Mutating an antibody Fv against a Jeotgalibacillus flagellar protein

The target is a flagellar protein from Jeotgalibacillus: MEHIRFNPIHTPPAAPVKKQPKQSGFADKLQQVLGEELKFSRHANERLASRNINITPDQWQRVSAKVSEADQKGVKDSLVLLDQAALIVSIQNRTVVTAIEKKDFNDQIFTGIDGTIILE

The starting Fv, with VH and VL each numbered sequentially: VH: QVQLQQPGAELVKPGASVKLSCKASGYSHIFYVMHWVKQRPGHGLEWIGEIFPLLGPVNYNEKIQKKATLTADKSSSTAFMQLSSLTSEDSAVYYCAREDMVNEGMVWGAGTTVTVSS VL: DILLTQSPAILSVSPGERVSFSCRASQSIGSDLHWYQQRTNGSPRLLIKYAYTLASGIPSRFSGSGSGTDFTLSINSVESEDIANYYCQQVKTAQLTFGSGTKLEIK

Here is the predicted structure of the unmutated complex.
């Protein structure tokens, strides 16, 4: 089973993915309800793919929702704690910068972040 | 815009060590990776490794003999590479390159020419 | 490790001609390939990221294509300032690798 990669910072090769200027009104409303999807740095993608960090689709949706909430509160850069991992997220860019396995938590010092998001 | 400053040249004796610096100036962003790349005269580019200064992890090229130790000083915006046990095969230009982890931009230093000579 | 093979080692073309550079990976890397330009006595410069995306400030005469194992950098009308070495780099794995390079010469 391959790891799930959500919205990498870069787009796949066929053509640049551009914001759809017009689709049916349903598609636009669905995107608004779901919010903007998270982007992933190449380092985050590598760590999520090459490590035993199994973040479920439901957890990713909750992370995305909390990133939006944190943005409204003016948080710039956040640590996101999950049971199995920690994420470093650029809130204003909606970008997961890296992921850290739980086993590696005890050797980390986080400076330069201004928020913490805790999810169960 | 970020600029990377590297010393132009270093002359070193065989068997010695040298510590190369790469100082960032201009706009500074905490989500970046500093890469180091070796280029021998008339040769291509060889990736040595990378450091993520915010958290400190280092990733080295496993296919070459380890000569490099990467460190960073966040307070001075300076990345370092120490090269040890130098031989004539280590004579090269050594570049630092800064990768912005969010916008994927790359900025390269001008390189430091290391010459290993008796 | 992923080996990147660039061919030919030297391309020699006339000004205004279209030129293509080949990079082949020893295993599939999806679209996780960058292209760099390095002029004589200069530092490398990112041209194309992720196989297709033009880097900031790069002229539109440069383009990239391919996926999986076969990748192409193209210049649709070569200019004298394009005399340089061109390198591919895979960024699929944590062990980043560069290709051996292709030198572009102008006749």
């Amino acid at each position: 089973m391959e790891h799930i990669r959500f919205n990498p910072i870069h787009t796949p090769p066929a053509a640049p993915v551009k914001k759809q200027p017009k689709q049916s009104g349903f598609a636009d409303k669905l995107q608004q309800v779901l919010g903007e999807e998270l982007k992933f740095s190449r380092h985050a993608n590598e760590r999520l793919a090459s490590r035993n960090i199994n973040i479920t689709p439901d957890q990713w949706q909750r992370v995305s929702a909390k990133v939006s909430e944190a943005d409204q509160k003016g948080v710039k850069d956040s640590l996101v704690l999950l049971d199995q991992a920690a994420l470093i997220v650029s809130i204003q860019n909606r970008t997961v910068v890296t992921a850290i396995e739980k086993k590696d938590f005890n050797d980390q010092i986080f400076t330069g972040i201004d928020g913490t998001i805790i999810l169960e | 815009q970020v600029q990377l400053q590297q010393p132009g040249a270093e002359l070193v004796k065989p068997g010695a060590s040298v510590k190369l610096s790469c100082k960032a100036s201009g706009y500074s962003h905490i989500f970046y990776v500093m890469h180091w790349v070796k280029q021998r005269p008339g040769h291509g580019l060889e990736w040595i490794g990378e450091i993520f200064p915010l958290l400190g992890p280092v990733n080295y090229n496993e296919k070459i003999q380890k000569k490099a130790t990467l460190t960073a000083d966040k307070s001075s915006s300076t990345a370092f590479m120490q090269l040890s046990s130098l031989t004539s095969e280590d004579s090269a230009v050594y570049y630092c390159a800064r990768e912005d982890m969010v916008n994927e931009g790359m900025v390269w230093g001008a390189g430091t020419t290391v010459t290993v000579s008796s | 490790d992923i080996l990147l093979t660039q061919s030919p080692a030297i391309l020699s073309v006339s000004p205004g001609e279209r030129v293509s550079f080949s990079c082949r990976a020893s295993q599939s890397i999806g679209s996780d390939l960058h292209w760099y330009q390095q002029r004589t006595n200069g530092s490398p410069r990112l041209l194309i990221k992720y196989a297709y995306t033009l880097a900031s400030g790069i002229p539109s005469r440069f383009s990239g294509s391919g996926s999986g194992t076969d990748f192409t950098l193209s210049i649709n009308s070569v200019e004298s300032e394009d005399i340089a070495n061109y390198y591919c780099q895979q960024v699929k794995t944590a062990q980043l690798t560069f290709g051996s390079g292709t030198k572009l010469e102008i006749k």

All structures and binding changes here are computed predictions, not measurements.

1. The first mutant is VH V102I + VL D32W. VH Val102 rests against target Asn93, while VL Asp32 only grazes target His10. Versus the starting design, the pair is predicted to bind better, and it becomes the running best. VH Ile102 keeps target Asn93 and adds Thr95, and VL Trp32 lies against target Ile9, Arg42 and Asn45, although VH Glu104 lets go of Ile9. Both larger side chains probably cover more target surface, but neither can be credited alone.

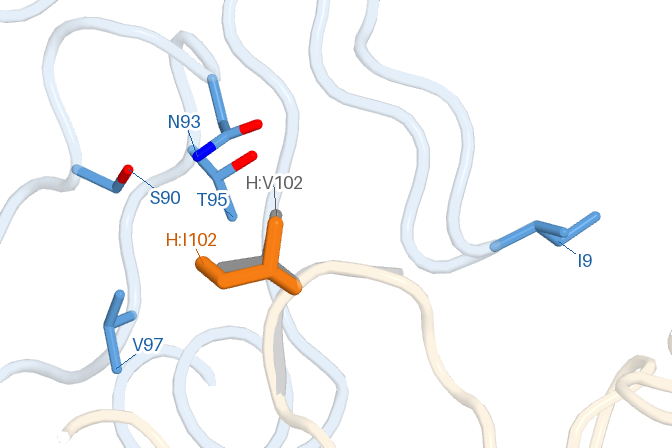
VH V102I beside target Asn93 and Thr95, with the old side chain in gray, the new one in orange and target residues in blue. In every panel, a dashed line is a polar contact in that particular model; a bond that most other predictions lack is treated as absent in the text.

2. Next is VH I102L + VL S31F. VH Ile102 touches target Asn93 and Thr95, and VL Ser31 has no stable contact. I read the prediction as a loss for binding, so the running best stands. VL Phe31 reaches target Thr11 and Pro12, but VH Leu102 retains only target Thr95. A side chain branched near the backbone, like valine or isoleucine, may fit Asn93 better, though the phenylalanine could also be responsible.

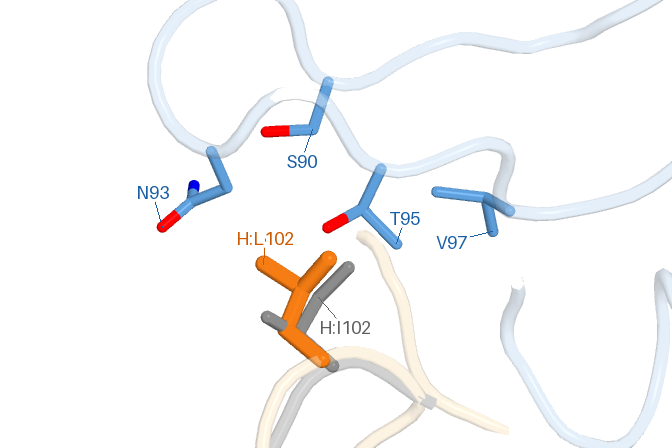
VH I102L with target Ser90, Asn93, Thr95 and Val97.

3. VL K92L replaces a CDR-L3 lysine that brushes target Glu46. For this mutant, predicted binding stays about the same, and the mutation is not kept. Leucine makes the same marginal contact, suggesting that the charge matters little. Elsewhere, target His43 loses its packing with VH Val33 and its hydrogen bond with VH Glu50, at no apparent cost.

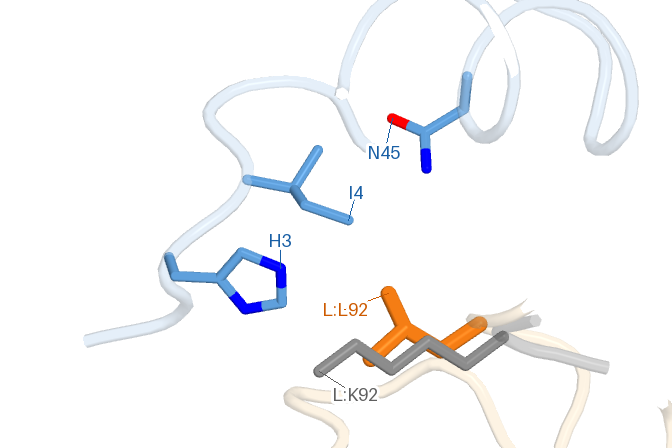
VL K92L with target His3, Ile4 and Asn45.

4. VH F52Y adds a hydroxyl to the CDR-H2 ring that sits against target Thr98. Following this mutation, the Fv is expected to bind far less tightly, so VH Phe52 stays. The tyrosine leaves Thr98 to pack against and hydrogen-bond with target His43, and the Fv shifts. His43 also trades its hydrogen bond with VH Glu50 for one with VH Glu99, while VH Leu54 meets target Thr111. The hydroxyl's need for a polar partner may pull the interface into a poorer arrangement.

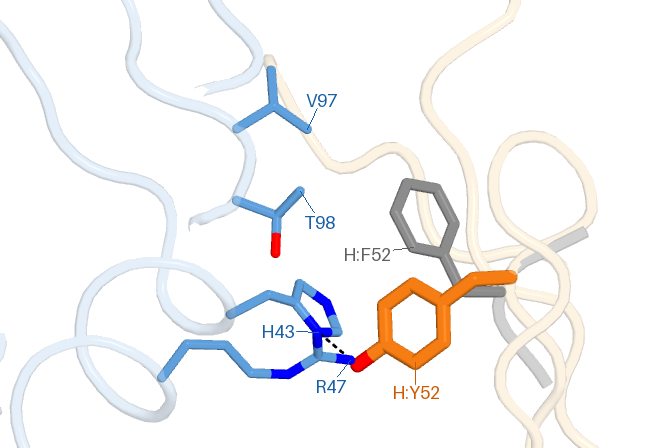
VH F52Y with target His43, Arg47, Val97 and Thr98.

5. VH E99L + VL V91D alters two neighbors of target Arg42: VH Glu99 forms a salt bridge with it, and VL Val91 packs against it. Versus the running best, modelled binding is far worse, and both mutations are dropped. The mutant cannot be placed reliably on the target, so its contacts are unknown. A new carboxylate on VL apparently cannot stand in for the one removed from VH, and it may do harm of its own.

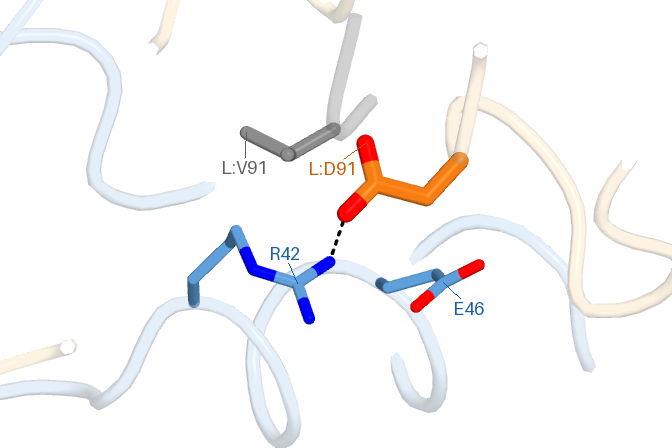
VL V91D with target Arg42 and Glu46.

6. VH I30K changes a CDR-H1 isoleucine that leans on target Gly112. The way I see it, the computed result is a gain for binding, and the mutation joins the running best. VH Lys30 packs against target Asp77, forms a salt bridge with it and hydrogen-bonds to the Gly112 backbone. Its long, positively charged side chain probably satisfies polar groups that isoleucine cannot, outweighing a lost contact between VH Leu55 and target Ile100.

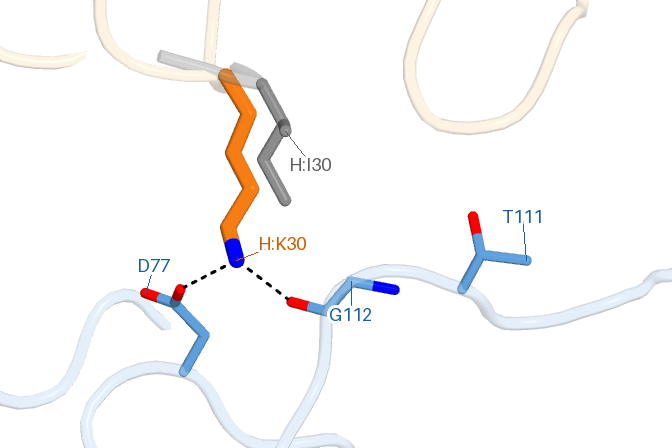
VH I30K with target Asp77, Thr111 and Gly112.

7. VL Y50I removes a CDR-L2 ring that lies against target Pro13. For this mutant, predicted binding improves, and the mutation is carried forward. VL Ile50 has no lasting contact itself, but the Fv repositions. VH Glu104 now packs against target Ser41 and Arg42 and hydrogen-bonds to the Arg42 backbone, while VL Leu96 loses touch with that arginine. The benefit seems indirect: removing the ring may let CDR-H3 settle more favorably.

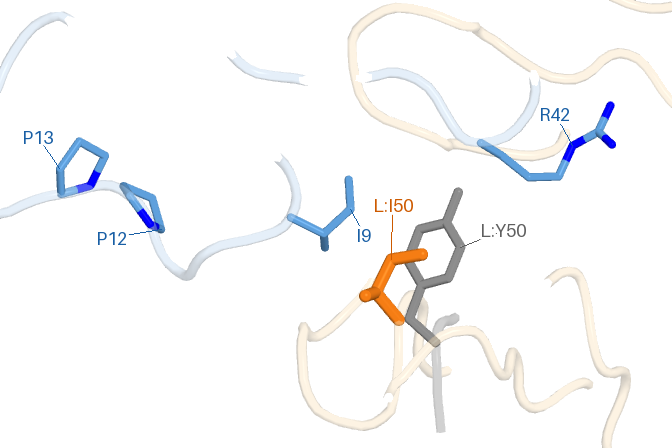
VL Y50I with target Ile9, Pro12, Pro13 and Arg42.

8. VL Y52L replaces another CDR-L2 tyrosine, one with no consistent target contact in the running best. Following this mutation, the Fv is expected to bind about as tightly, and the tyrosine is retained. Leucine finds no partner either, which probably explains the indifference.

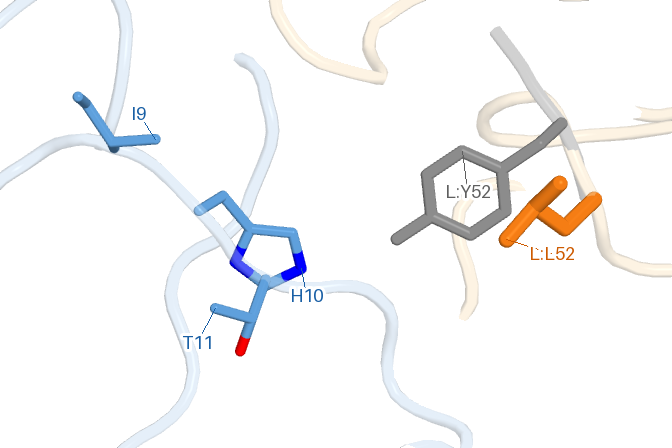
VL Y52L with target Ile9, His10 and Thr11.

9. VH I102P puts proline in CDR-H3, where isoleucine contacts target Asn93 and Thr95. Versus the running best, the mutant is predicted to bind far worse and is discarded. VH Pro102 keeps Thr95 but exchanges Asn93 for target Ser41. The Fv moves, and VH Glu104 loses its hold on target Ser41 and Arg42. Proline's constrained backbone may reshape the loop, a cost that new contacts with target His43 and a hydrogen bond from VH Asn103 to the Arg42 backbone do not repay.

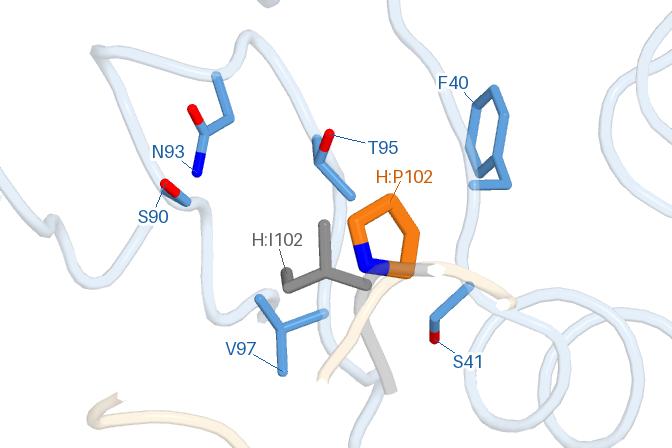
VH I102P with target Ser41, Asn93 and Thr95.

10. VL S28V + VL Y52H changes a CDR-L1 serine and a CDR-L2 tyrosine, neither in regular contact with the target. I take the prediction as a non-event for binding, and neither mutation is kept. The new valine and histidine are just as unengaged, so both positions seem to lie outside the working interface.

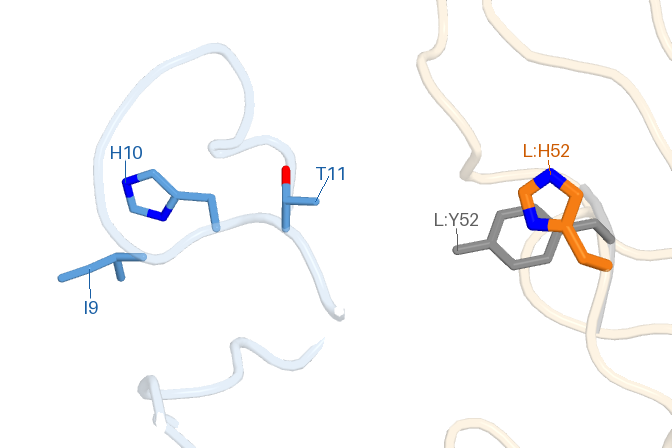
VL Y52H with target Ile9, His10 and Thr11.

11. VL I50L swaps an isoleucine without a stable target contact for its isomer. For this mutant, modelled binding is essentially unchanged, and VL Ile50 remains. Leucine also stays clear of the target. This fits the idea that the earlier gain here comes from removing tyrosine rather than from isoleucine's particular shape.

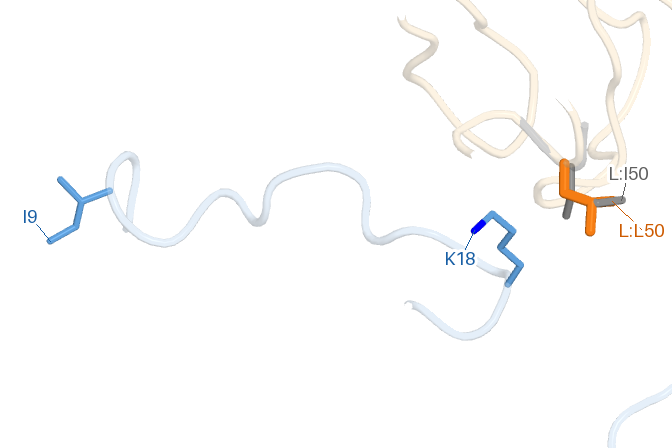
VL I50L with target Ile9 and Lys18.

12. Next comes VH K30F + VH L55P. VH Lys30 holds target Asp77 and Gly112, while VH Leu55 skims target Ile88, Thr98, Ile100 and Gln108 through Phe110. Following these mutations, the Fv is expected to bind less tightly, so the running best stands. VH Phe30 still touches Gly112 but makes neither the salt bridge nor the hydrogen bond, and VH Pro55 meets Gln108 in a shifted complex. Losing lysine's polar contacts is a plausible cause, though the proline may contribute.

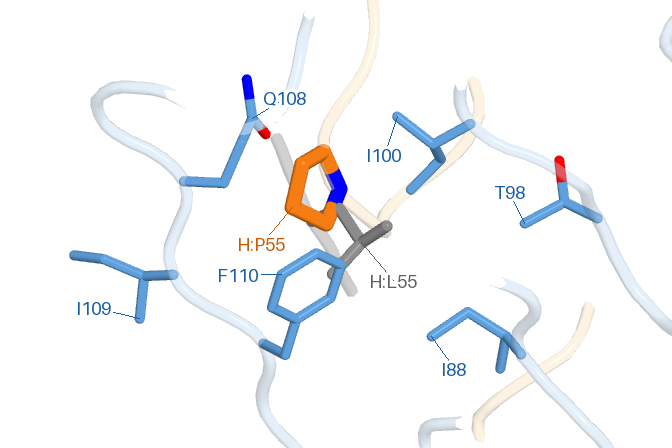
VH L55P with target Ile88, Thr98, Ile100, Gln108 and Phe110.

13. VL V91D now appears alone, replacing the valine that flanks target Arg42. Versus the running best, computed binding is far worse, and the valine stays. VL Asp91 does form a salt bridge with Arg42, but the Fv shifts. VH Phe52 leaves target Thr98, and VH Glu104 loses target Ser41 and its hydrogen bond to the Arg42 backbone. With VH Glu50 and Glu99 already paired to this arginine, another acid probably crowds like charges and is costly to bury.

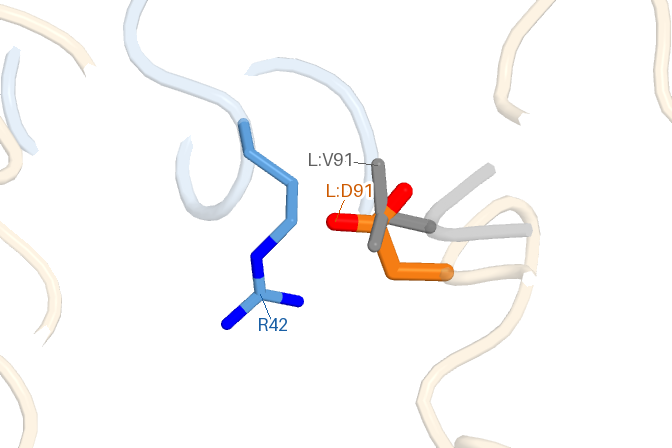
VL V91D with target Arg42.

14. VL T93N changes a CDR-L3 threonine in glancing contact with target Glu46. As I see it, the mutation makes no real difference to predicted binding, and it is left behind. Asparagine touches Glu46 just as lightly. VH Lys30 loses its packing against target Asp77 but keeps the salt bridge, and VH Glu104 slips off target Ser41, suggesting that those packing contacts are dispensable.

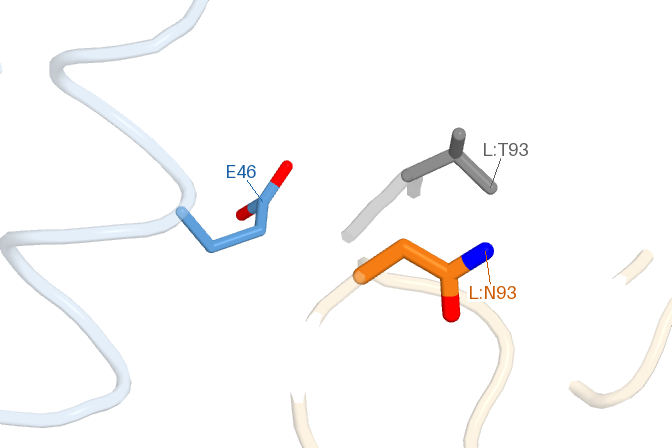
VL T93N with target Glu46.

15. Consider VH E104K + VL W32Y. VH Glu104 contacts target Ser41 and Arg42, including the arginine's backbone, and VL Trp32 covers target Arg42 and Asn45. For this mutant, predicted binding deteriorates sharply, and the pair is dropped. In the rearranged complex, VH Lys104 hydrogen-bonds to the backbone of target Phe40 and VL Tyr32 to target Asn45, but neither holds Arg42. A positive charge near that arginine and a smaller ring could each hurt, and their effects cannot be separated.

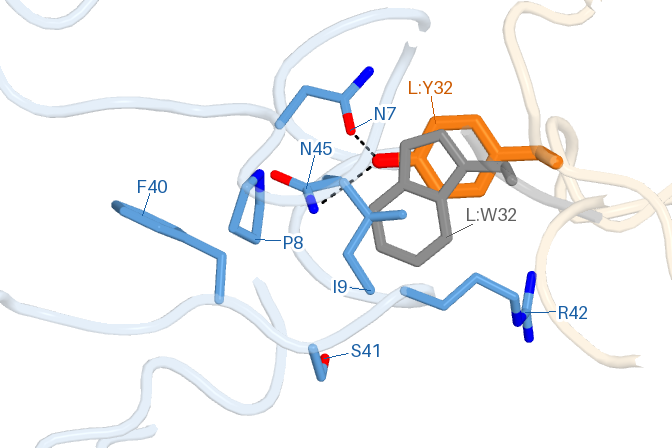
VL W32Y with target Phe40, Ser41, Arg42 and Asn45.

16. VL I50F + VL A94R replaces an isoleucine with no regular partner and an alanine tucked against target Glu46. Following these mutations, the Fv is expected to bind less tightly, and neither is adopted. VL Phe50 reaches target Ile9 and His10, while VL Arg94 keeps Glu46 but comes close to target Arg47. The Fv shifts, parting VH Phe52 from target Thr98 and breaking the hydrogen bond from VH Glu104 to target Arg42. Charge repulsion, the return of a ring at VL position 50, or both may be responsible.

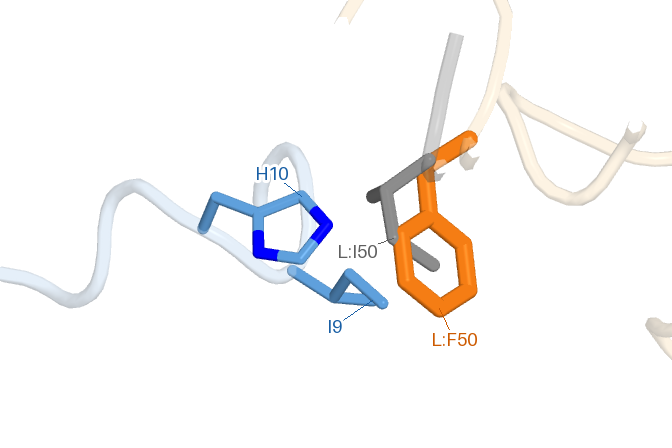
VL I50F with target Ile9 and His10.

17. VL K92V revisits the lysine at the fringe of target Glu46. Versus the running best, the mutant is predicted to bind about equally well and is not kept. Valine only brushes target Asn45 and Glu46, and VL Trp32 gains a contact with target Ser41. As with leucine, the position seems too peripheral to matter.

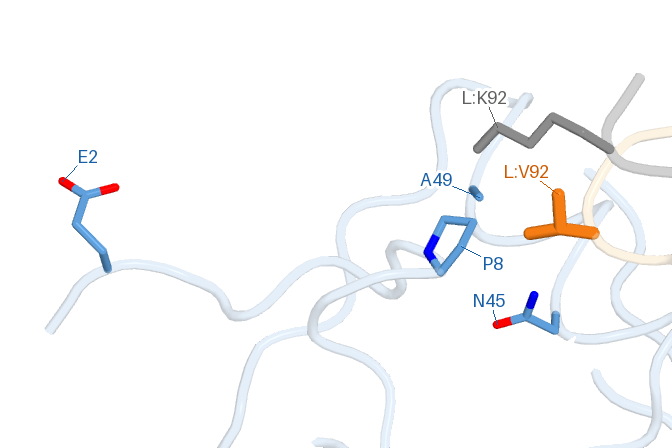
VL K92V with target Glu2, Pro8, Asn45 and Ala49.

The best design overall is VH I30K + VH V102I + VL D32W + VL Y50I. Its interface is modelled with confidence, and it is predicted to bind far better than the starting Fv.

Its sequence is: VH: QVQLQQPGAELVKPGASVKLSCKASGYSHKFYVMHWVKQRPGHGLEWIGEIFPLLGPVNYNEKIQKKATLTADKSSSTAFMQLSSLTSEDSAVYYCAREDMINEGMVWGAGTTVTVSS VL: DILLTQSPAILSVSPGERVSFSCRASQSIGSWLHWYQQRTNGSPRLLIKIAYTLASGIPSRFSGSGSGTDFTLSINSVESEDIANYYCQQVKTAQLTFGSGTKLEIK

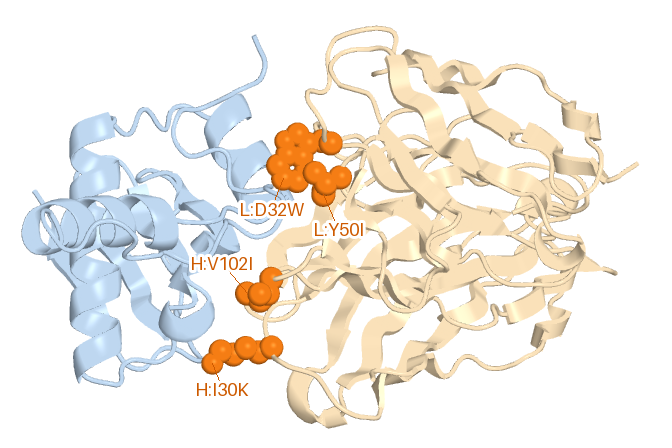
The final complex, with the target in pale blue, the Fv in pale orange and side chains that differ from the start as orange spheres.

The predictions favor a binder built around target Arg42. Acids at VH 50 and 99 pair with its charge, VH Glu104 bonds to its backbone, and a small nonpolar VL Val91 and a large aromatic VL Trp32 pack against it. They also favor lysine at VH 30, linking target Asp77 to the Gly112 backbone. Nonpolar side chains supply much of the remaining interface: VH Phe31 against target Ile88 and Val97, VH Phe52 against target Thr98, VH Met101 against target His43 and Val97, and VH Ile102 against target Asn93 and Thr95. At VL 50 they prefer an aliphatic side chain to tyrosine.

The predictions argue against tyrosine at VH 52, proline at VH 102 and aspartate at VL 91, even though each brings new polar contacts. Positive charges at VH 104 and VL 94 are also suspect, but only from paired mutations. The substitutions tried at VL 28, 52, 92 and 93 leave predicted binding about where it is.